User: Which surface of the target, an acylphosphatase from Alphaproteobacteria, does this 69-residue minibinder cover?

Target: MTLLSSITTIHLKVYGKVQGVSYRYWVKENAIKLGISGWVKNKDDKTVEIIANGTQAHIDSFIESCNIGSENSEVQKVDILLIDKVGHGGSFPLSDFQILYDNLSDD

Starting binder: DDEKEMIKIFKDAIKVFSSMISSGSSKLSKEEFRKLFHKELNKAKNKRIRKFLVAVYKFMFDIIDILNQ

Modelled complex:
Amino acid sequence: MTLLSSITTIHLKVYGKVQGVSYRYWVKENAIKLGISGWVKNKDDKTVEIIANGTQAHIDSFIESCNIGSENSEVQKVDILLIDKVGHGGSFPLSDFQILYDNLSDD
Amino acid sequence: DDEKEMIKIFKDAIKVFSSMISSGSSKLSKEEFRKLFHKELNKAKNKRIRKFLVAVYKFMFDIIDILNQ
Repeated sequence: MTLLSSITTIHLKVYGKVQGVSYRYWVKENAIKLGISGWVKNKDDKTVEIIANGTQAHIDSFIESCNIGSENSEVQKVDILLIDKVGHGGSFPLSDFQILYDNLSDD
Repeated sequence: DDEKEMIKIFKDAIKVFSSMISSGSSKLSKEEFRKLFHKELNKAKNKRIRKFLVAVYKFMFDIIDILNQ
């Protein structure tokens, strides 16, 4: 029996020395290589927040890269806050991967 | 020390993998490996241990993909 690939959306929170060390760039570059859509941003609590959508195989590889991080980063923990598996035919509103910056307004 | 912990990590991964194969099931479950992987990563005490964990589990995922072909 052939199984269709499922699409997975994950929500990650990354702790450690992960701001000001090109970590978001590392995340974006790896997401692009894997065809992952979503975003990454720095948080006020010094963590990095990531939303990523892709096949389970690509998401697995992406999580691996997020756990290692850029050369000058020191990842201490990656929490998976949400795993949302969408069956055959699911959708995700973003088609690319973006670095998001802090906003001064409530959005 | 780091070397002892790395040996333990490798042995634990092998035990889970061997258990899955010996069960005689029609497919190998990557979900069990994912859960163990993330649990062990959150316990890693330094980048050296974390890199080793990633290498071991990436290797095991690759083998599972080959065996499921």

Expert: It covers a target helix bearing acidic Asp60 and Glu64, polar Asn67, and hydrophobic Ile63 and Ile68, along with the following loop and the strand from Gln76 to Ile80. The binder meets this surface with its second and third helices. Structures and outcomes here all come from computation, not measurement. Each mutant is built from and compared with the reference, the best design so far.

User: What happens with the binder replacements p.Lys58Phe and p.Phe61Gln together?

Expert: Predicted affinity falls, so the starting design remains the reference. Both original residues sit on the third helix and only graze target Glu64. The mutant cannot be placed reliably on the target. Losing a positive charge near an acid may hurt, but the pair's effects cannot be separated.

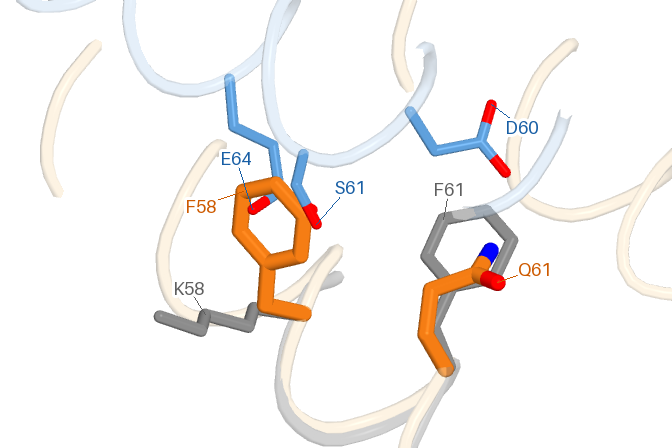
Replacements p.Lys58Phe and p.Phe61Gln are overlaid on the earlier pose near target Asp60, Ser61 and Glu64, with old side chains gray, new ones orange and target residues blue. These views use one predicted model apiece and draw its polar contacts as dashes; the description keeps to bonds found in a majority of the models.

User: How about p.His38Ala with p.Lys51Ala?

Expert: This pair lowers predicted affinity and is dropped. Binder His38, on the second helix, rests against target Ile63 and Ile80, while binder Lys51, on the third, lies against target Ile68. No dependable pose emerges for the mutant. Alanine is probably too short to cover those isoleucines, though either replacement could be responsible.

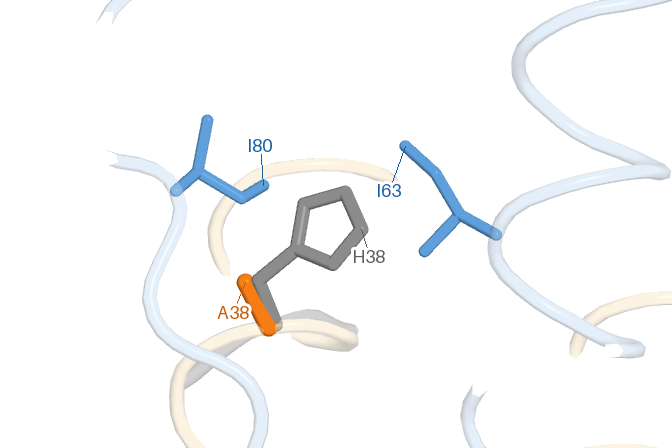
Replacement p.His38Ala is overlaid on the earlier pose beside target Ile63 and Ile80.

User: What does p.Phe37Lys do?

Expert: Predicted affinity rises, and this mutant becomes the reference. The phenylalanine on the binder's second helix presses against target Glu64, whereas lysine forms a salt bridge with it. A flexible chain ending in a compact positive group plausibly suits that acid better than a nonpolar ring does.

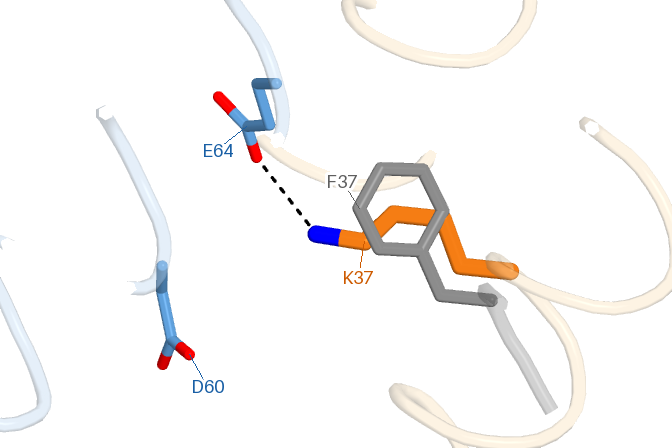
Replacement p.Phe37Lys is shown with target Asp60 and Glu64.

User: And p.Lys58Met?

Expert: It brings a fall in predicted affinity, so binder Lys58 stays. In the current reference, that lysine makes a salt bridge with target Glu64. Methionine has similar length but no charge, which may explain the loss, although the mutant's placement is too uncertain to show its contacts.

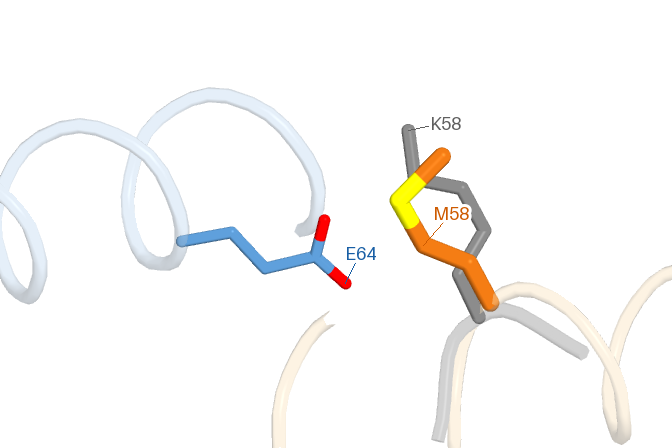
Replacement p.Lys58Met appears beside target Glu64.

User: How does p.Lys51Phe fare?

Expert: Predicted affinity falls, and the reference stands. Binder Lys51 lies against target Ile68, but the phenylalanine mutant has no trustworthy pose. Lysine can pack through its methylene chain while leaving its charged tip in water, and a rigid ring may be a poor substitute for that arrangement.

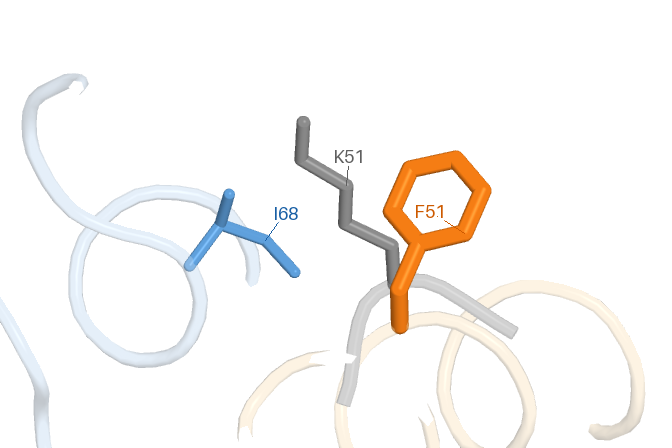
Replacement p.Lys51Phe is drawn next to target Ile68.

User: What comes of p.His38Tyr?

Expert: Predicted affinity rises, so Tyr38 joins Lys37 in the reference. The histidine touches only target Ile80 at this stage. Tyrosine covers target Ile63 and Ile80 and hydrogen-bonds to target Asp60, so its ring and hydroxyl seem to match a hydrophobic patch with an acidic edge. Binder Lys37 also gains a salt bridge to target Asp60 and packing against Glu64, while the backbone of binder Lys47 loses its hydrogen bond to target Glu74.

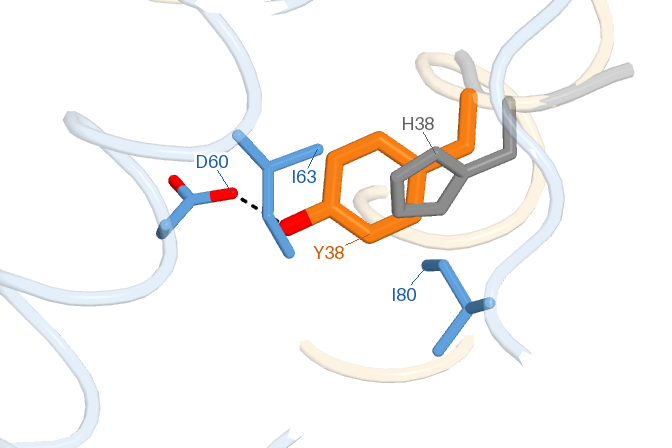
Replacement p.His38Tyr is shown among target Asp60, Ile63 and Ile80.

User: What about p.Met20Val?

Expert: Predicted affinity is essentially unchanged, and the reference keeps Met20. This position is on the binder's first helix, where neither side chain makes lasting contact with the target. Binder Lys47 stops packing against target Ile68 in the mutant, with no evident cost.

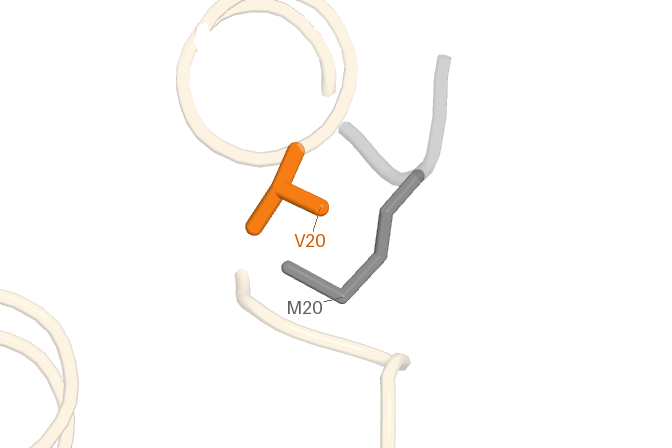
Replacement p.Met20Val is shown with no target residue near enough to draw.

User: What is the effect of p.Lys47Gln?

Expert: Predicted affinity falls sharply, and the replacement is discarded. Binder Lys47, on the third helix, leans on target Ile68 and hydrogen-bonds to the backbone of target Ser70 and Ser73. The mutant yields no reliable pose. Glutamine can donate hydrogen bonds, but it may lack the reach and charge this loop favors.

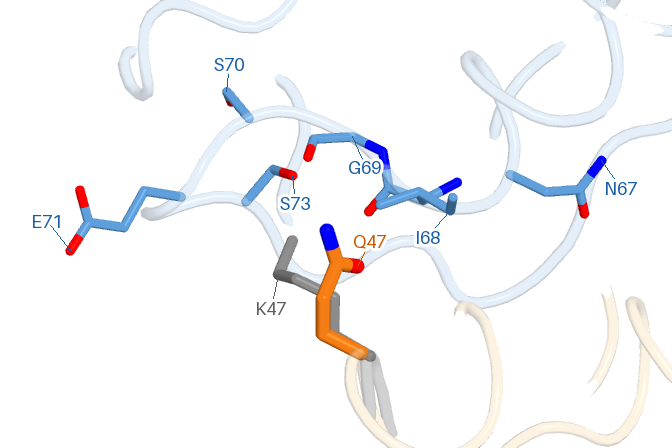
Replacement p.Lys47Gln is overlaid on the earlier pose near target Ile68, Ser70 and Ser73.

User: And p.Lys47Thr at the same position?

Expert: The fall in predicted affinity is again large, so Lys47 stays. This mutant cannot be positioned with confidence either. Threonine is short and branched, and its hydroxyl probably cannot span the distance to the target loop that lysine reaches.

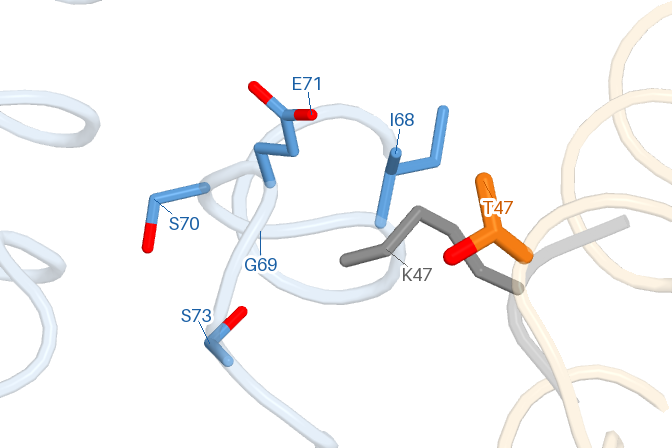
Replacement p.Lys47Thr is overlaid on the earlier pose beside target Ile68, Ser70, Glu71 and Ser73.

User: How does p.Val54Ile turn out?

Expert: It raises predicted affinity and is carried forward. In the preceding reference, Val54 on the binder's third helix touches only target Glu64. Isoleucine keeps that contact and also reaches target Ile68, suggesting that its extra carbon fills a small gap between the helices.

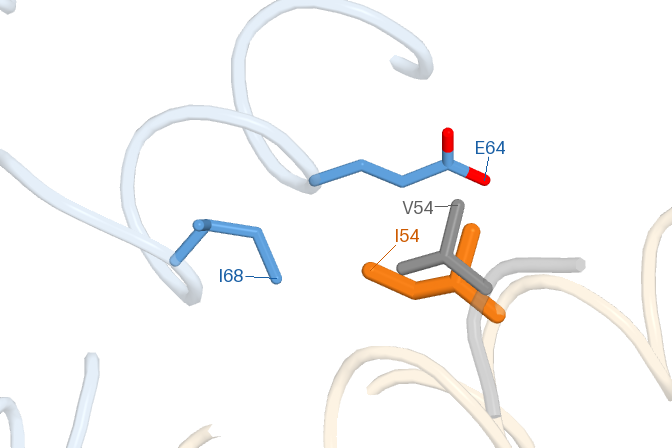
Replacement p.Val54Ile appears with target Glu64 and Ile68.

User: What happens with p.Tyr38Phe plus p.Asn42Phe?

Expert: Predicted affinity drops steeply, and neither is kept. Binder Tyr38 bonds to target Asp60 and covers Ile63 and Ile80. Binder Asn42, a turn along the second helix, touches target Lys77 and hydrogen-bonds to the backbone of target Val78. Phenylalanine side chains can make neither hydrogen bond, a plausible cause, but the mutant's pose is unresolved and this pair alone cannot apportion blame.

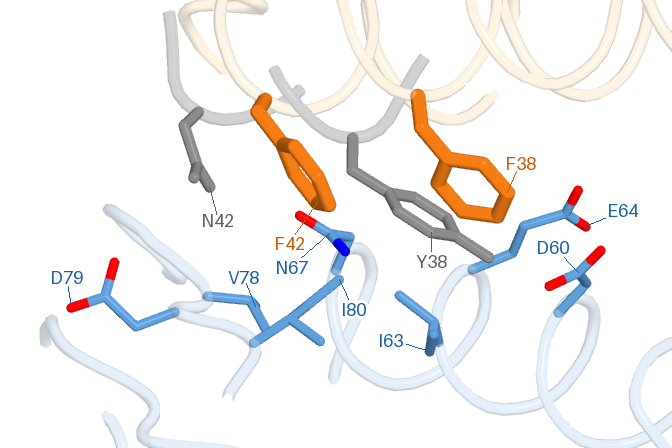
Replacements p.Tyr38Phe and p.Asn42Phe are shown near target Asp60, Ile63, Val78 and Ile80.

User: What does p.Lys51Leu do?

Expert: Predicted affinity falls a long way, leaving the reference as it is. Leucine still packs against target Ile68, and the differences lie elsewhere. Binder Lys47 loses its contact with target Ile68 and its bond to the Ser70 backbone, while target Glu64 pairs with binder Lys58 instead of Lys37. Lys51 may therefore help neighboring contacts stay aligned in a way that a hydrophobic residue does not.

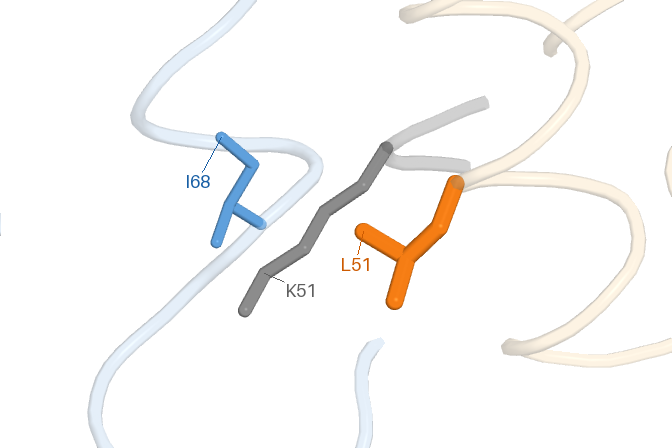
Replacement p.Lys51Leu is drawn beside target Ile68.

User: How about p.Leu41Tyr with p.Asn42Tyr?

Expert: Together they cause a large fall in predicted affinity and are set aside. On the binder's second helix, Leu41 rests against target Asn67, and its neighbor Asn42 bonds to the target strand at Val78. The mutant has no credible pose. Bulky rings may crowd this region, though neither replacement is tested alone.

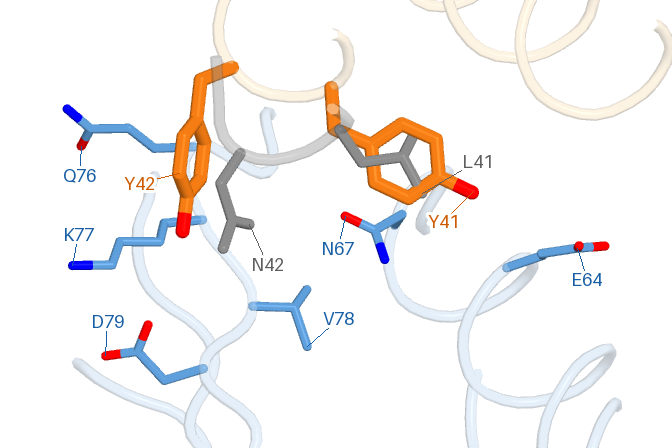
Replacements p.Leu41Tyr and p.Asn42Tyr appear near target Asn67, Lys77 and Val78.

User: What about p.Tyr38Phe by itself?

Expert: Predicted affinity falls, so the reference retains Tyr38. Phenylalanine packs against target Asp60, Ile63 and Ile80, but the hydrogen bond to Asp60 disappears, as does the salt bridge from binder Lys37 to that acid. This points to a useful role for the hydroxyl. The fall is smaller than with p.Asn42Phe included, suggesting that the latter adds harm of its own.

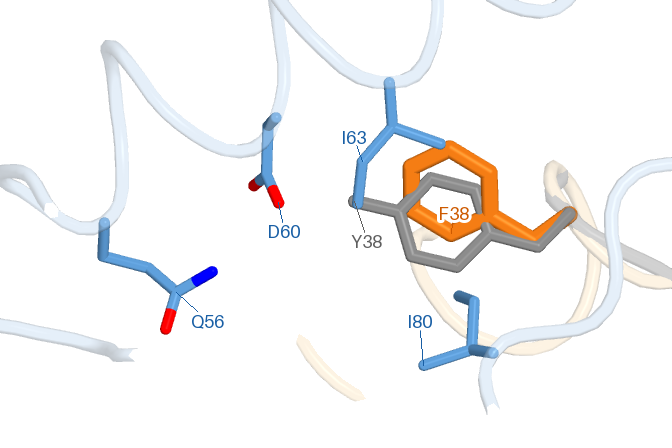
Replacement p.Tyr38Phe is shown with target Gln56, Asp60, Ile63 and Ile80.

User: How does p.Lys37Arg fare?

Expert: Predicted affinity falls sharply, and lysine is retained. Binder Lys37 forms salt bridges with target Asp60 and Glu64, whereas the arginine mutant cannot be placed dependably. Positive charge alone is evidently insufficient, and the broad, flat guanidinium group may fit poorly where lysine's small tip sits.

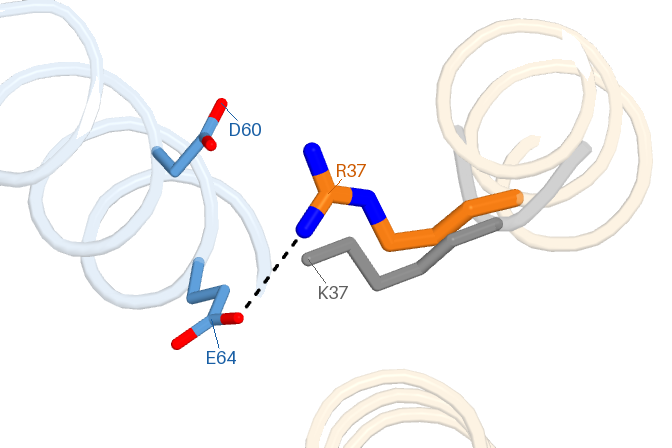
Replacement p.Lys37Arg is drawn with target Asp60 and Glu64.

User: What does p.Lys47Gln do now that the reference carries Ile54?

Expert: Once more predicted affinity falls heavily, and the mutant is dropped. Here binder Lys47 touches target Ile68 and bonds to the backbone of target Glu71 as well as Ser70 and Ser73. Glutamine again gives no reliable pose, so the added packing at binder position 54 does not appear to compensate.

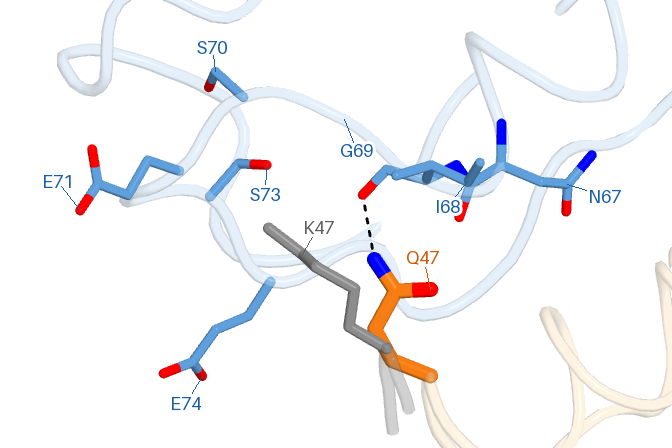
Replacement p.Lys47Gln is shown near target Ile68, Ser70, Glu71 and Ser73.

User: And p.Lys47Arg combined with p.Arg50Asn?

Expert: A steep fall in predicted affinity rules this mutant out. In the reference, Lys47 engages the target loop, while Arg50, also on the binder's third helix, rests on target Asn67 and bonds to the backbone of target Val75 and Gln76. The new contacts are uncertain. Arginine could be too bulky for the loop, asparagine too short for the backbone beyond it, or both.

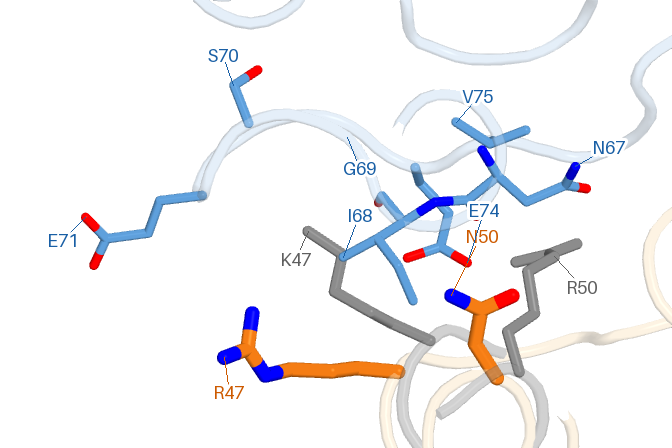
Replacements p.Lys47Arg and p.Arg50Asn are overlaid on the earlier pose near target Asn67, Ser70, Glu71 and Val75.

User: What comes of p.Ile54Asn?

Expert: It greatly lowers predicted affinity, so binder Ile54 stays. Isoleucine fits against target Glu64 and Ile68, while the asparagine mutant has no well-defined placement. A polar amide is costly to remove from water and probably packs less well here than either valine or isoleucine.

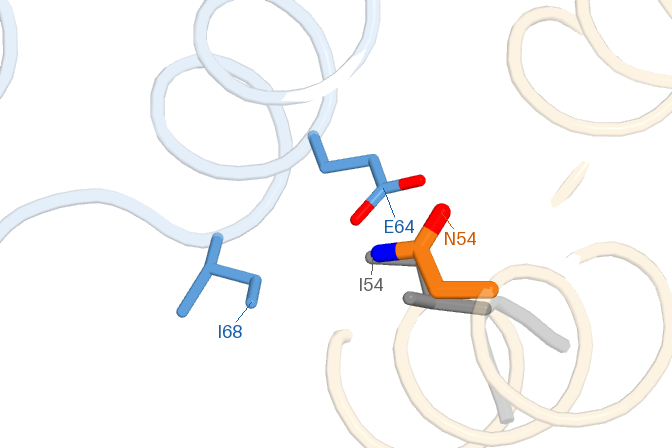
Replacement p.Ile54Asn appears beside target Glu64 and Ile68.

User: What happens with p.Phe33Leu and p.Arg50Lys?

Expert: Predicted affinity rises, and both enter the reference. Binder position 33, on the second helix, has no persistent target contact before or after. Like the arginine, binder Lys50 touches target Asn67 and bonds to the Val75 backbone. It gives up the target Gln76 backbone, but hydrogen-bonds to the side chain and backbone of target Asn67 and packs against Ile68.

Elsewhere, binder Asn42 gains a hydrogen bond to target Asn67, binder Tyr38 settles against target Asp60, and binder Lys47 trades the backbone of target Glu71 for that of Ile68. Closer engagement around Asn67 may explain the gain, but an indirect contribution from binder Leu33 cannot be excluded.

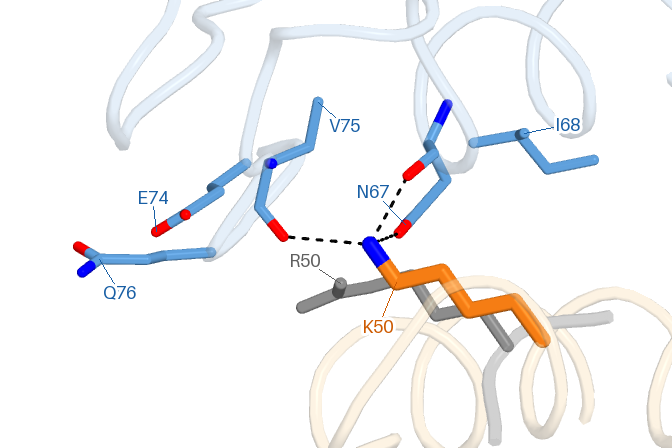
Replacement p.Arg50Lys is shown with target Asn67, Ile68, Val75 and Gln76.

User: Which design is best overall, and what does this target want from a binder?

Expert: The best design is: DDEKEMIKIFKDAIKVFSSMISSGSSKLSKEELRKLKYKELNKAKNKRIKKFLIAVYKFMFDIIDILNQ

It carries p.Phe33Leu, p.Phe37Lys, p.His38Tyr, p.Arg50Lys and p.Val54Ile. Its predicted affinity is far above that of the start, and its interface is modelled with confidence.

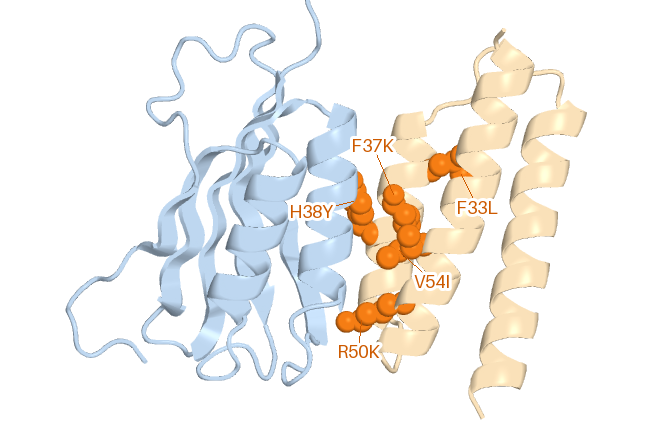
The whole final complex shows the target in pale blue and the binder in pale orange, with side chains that differ from the start as orange spheres.

On the binder's second helix, the predictions favor lysine at 37 to pair with target Asp60 and Glu64, and tyrosine at 38 to cover target Ile63 and Ile80 while bonding to Asp60. They support keeping leucine at 41 and a small polar asparagine at 42, near target Asn67 and the strand. Binder Glu31 also pairs with target Lys85, and binder Arg34 rests on target Gln56 and Asp60, though no mutant tests either.

On the third helix, they favor lysine at 47 for the target loop's backbone, with lysine at 51 and hydrophobic isoleucine at 54 against target Ile68. Lysine is also preferred at 58, near target Glu64, and at 50, beside target Asn67, at least in company with binder Leu33.

The predictions argue against shorter neutral residues at binder position 47, hydrophobic replacements at 51 or 58, asparagine at 54, loss of the hydroxyl at 38 and, on evidence from paired replacements only, aromatic rings at 41 and 42. Even arginine for lysine at 37 sharply lowers predicted affinity, so this surface appears to select for side-chain shape and reach as well as charge.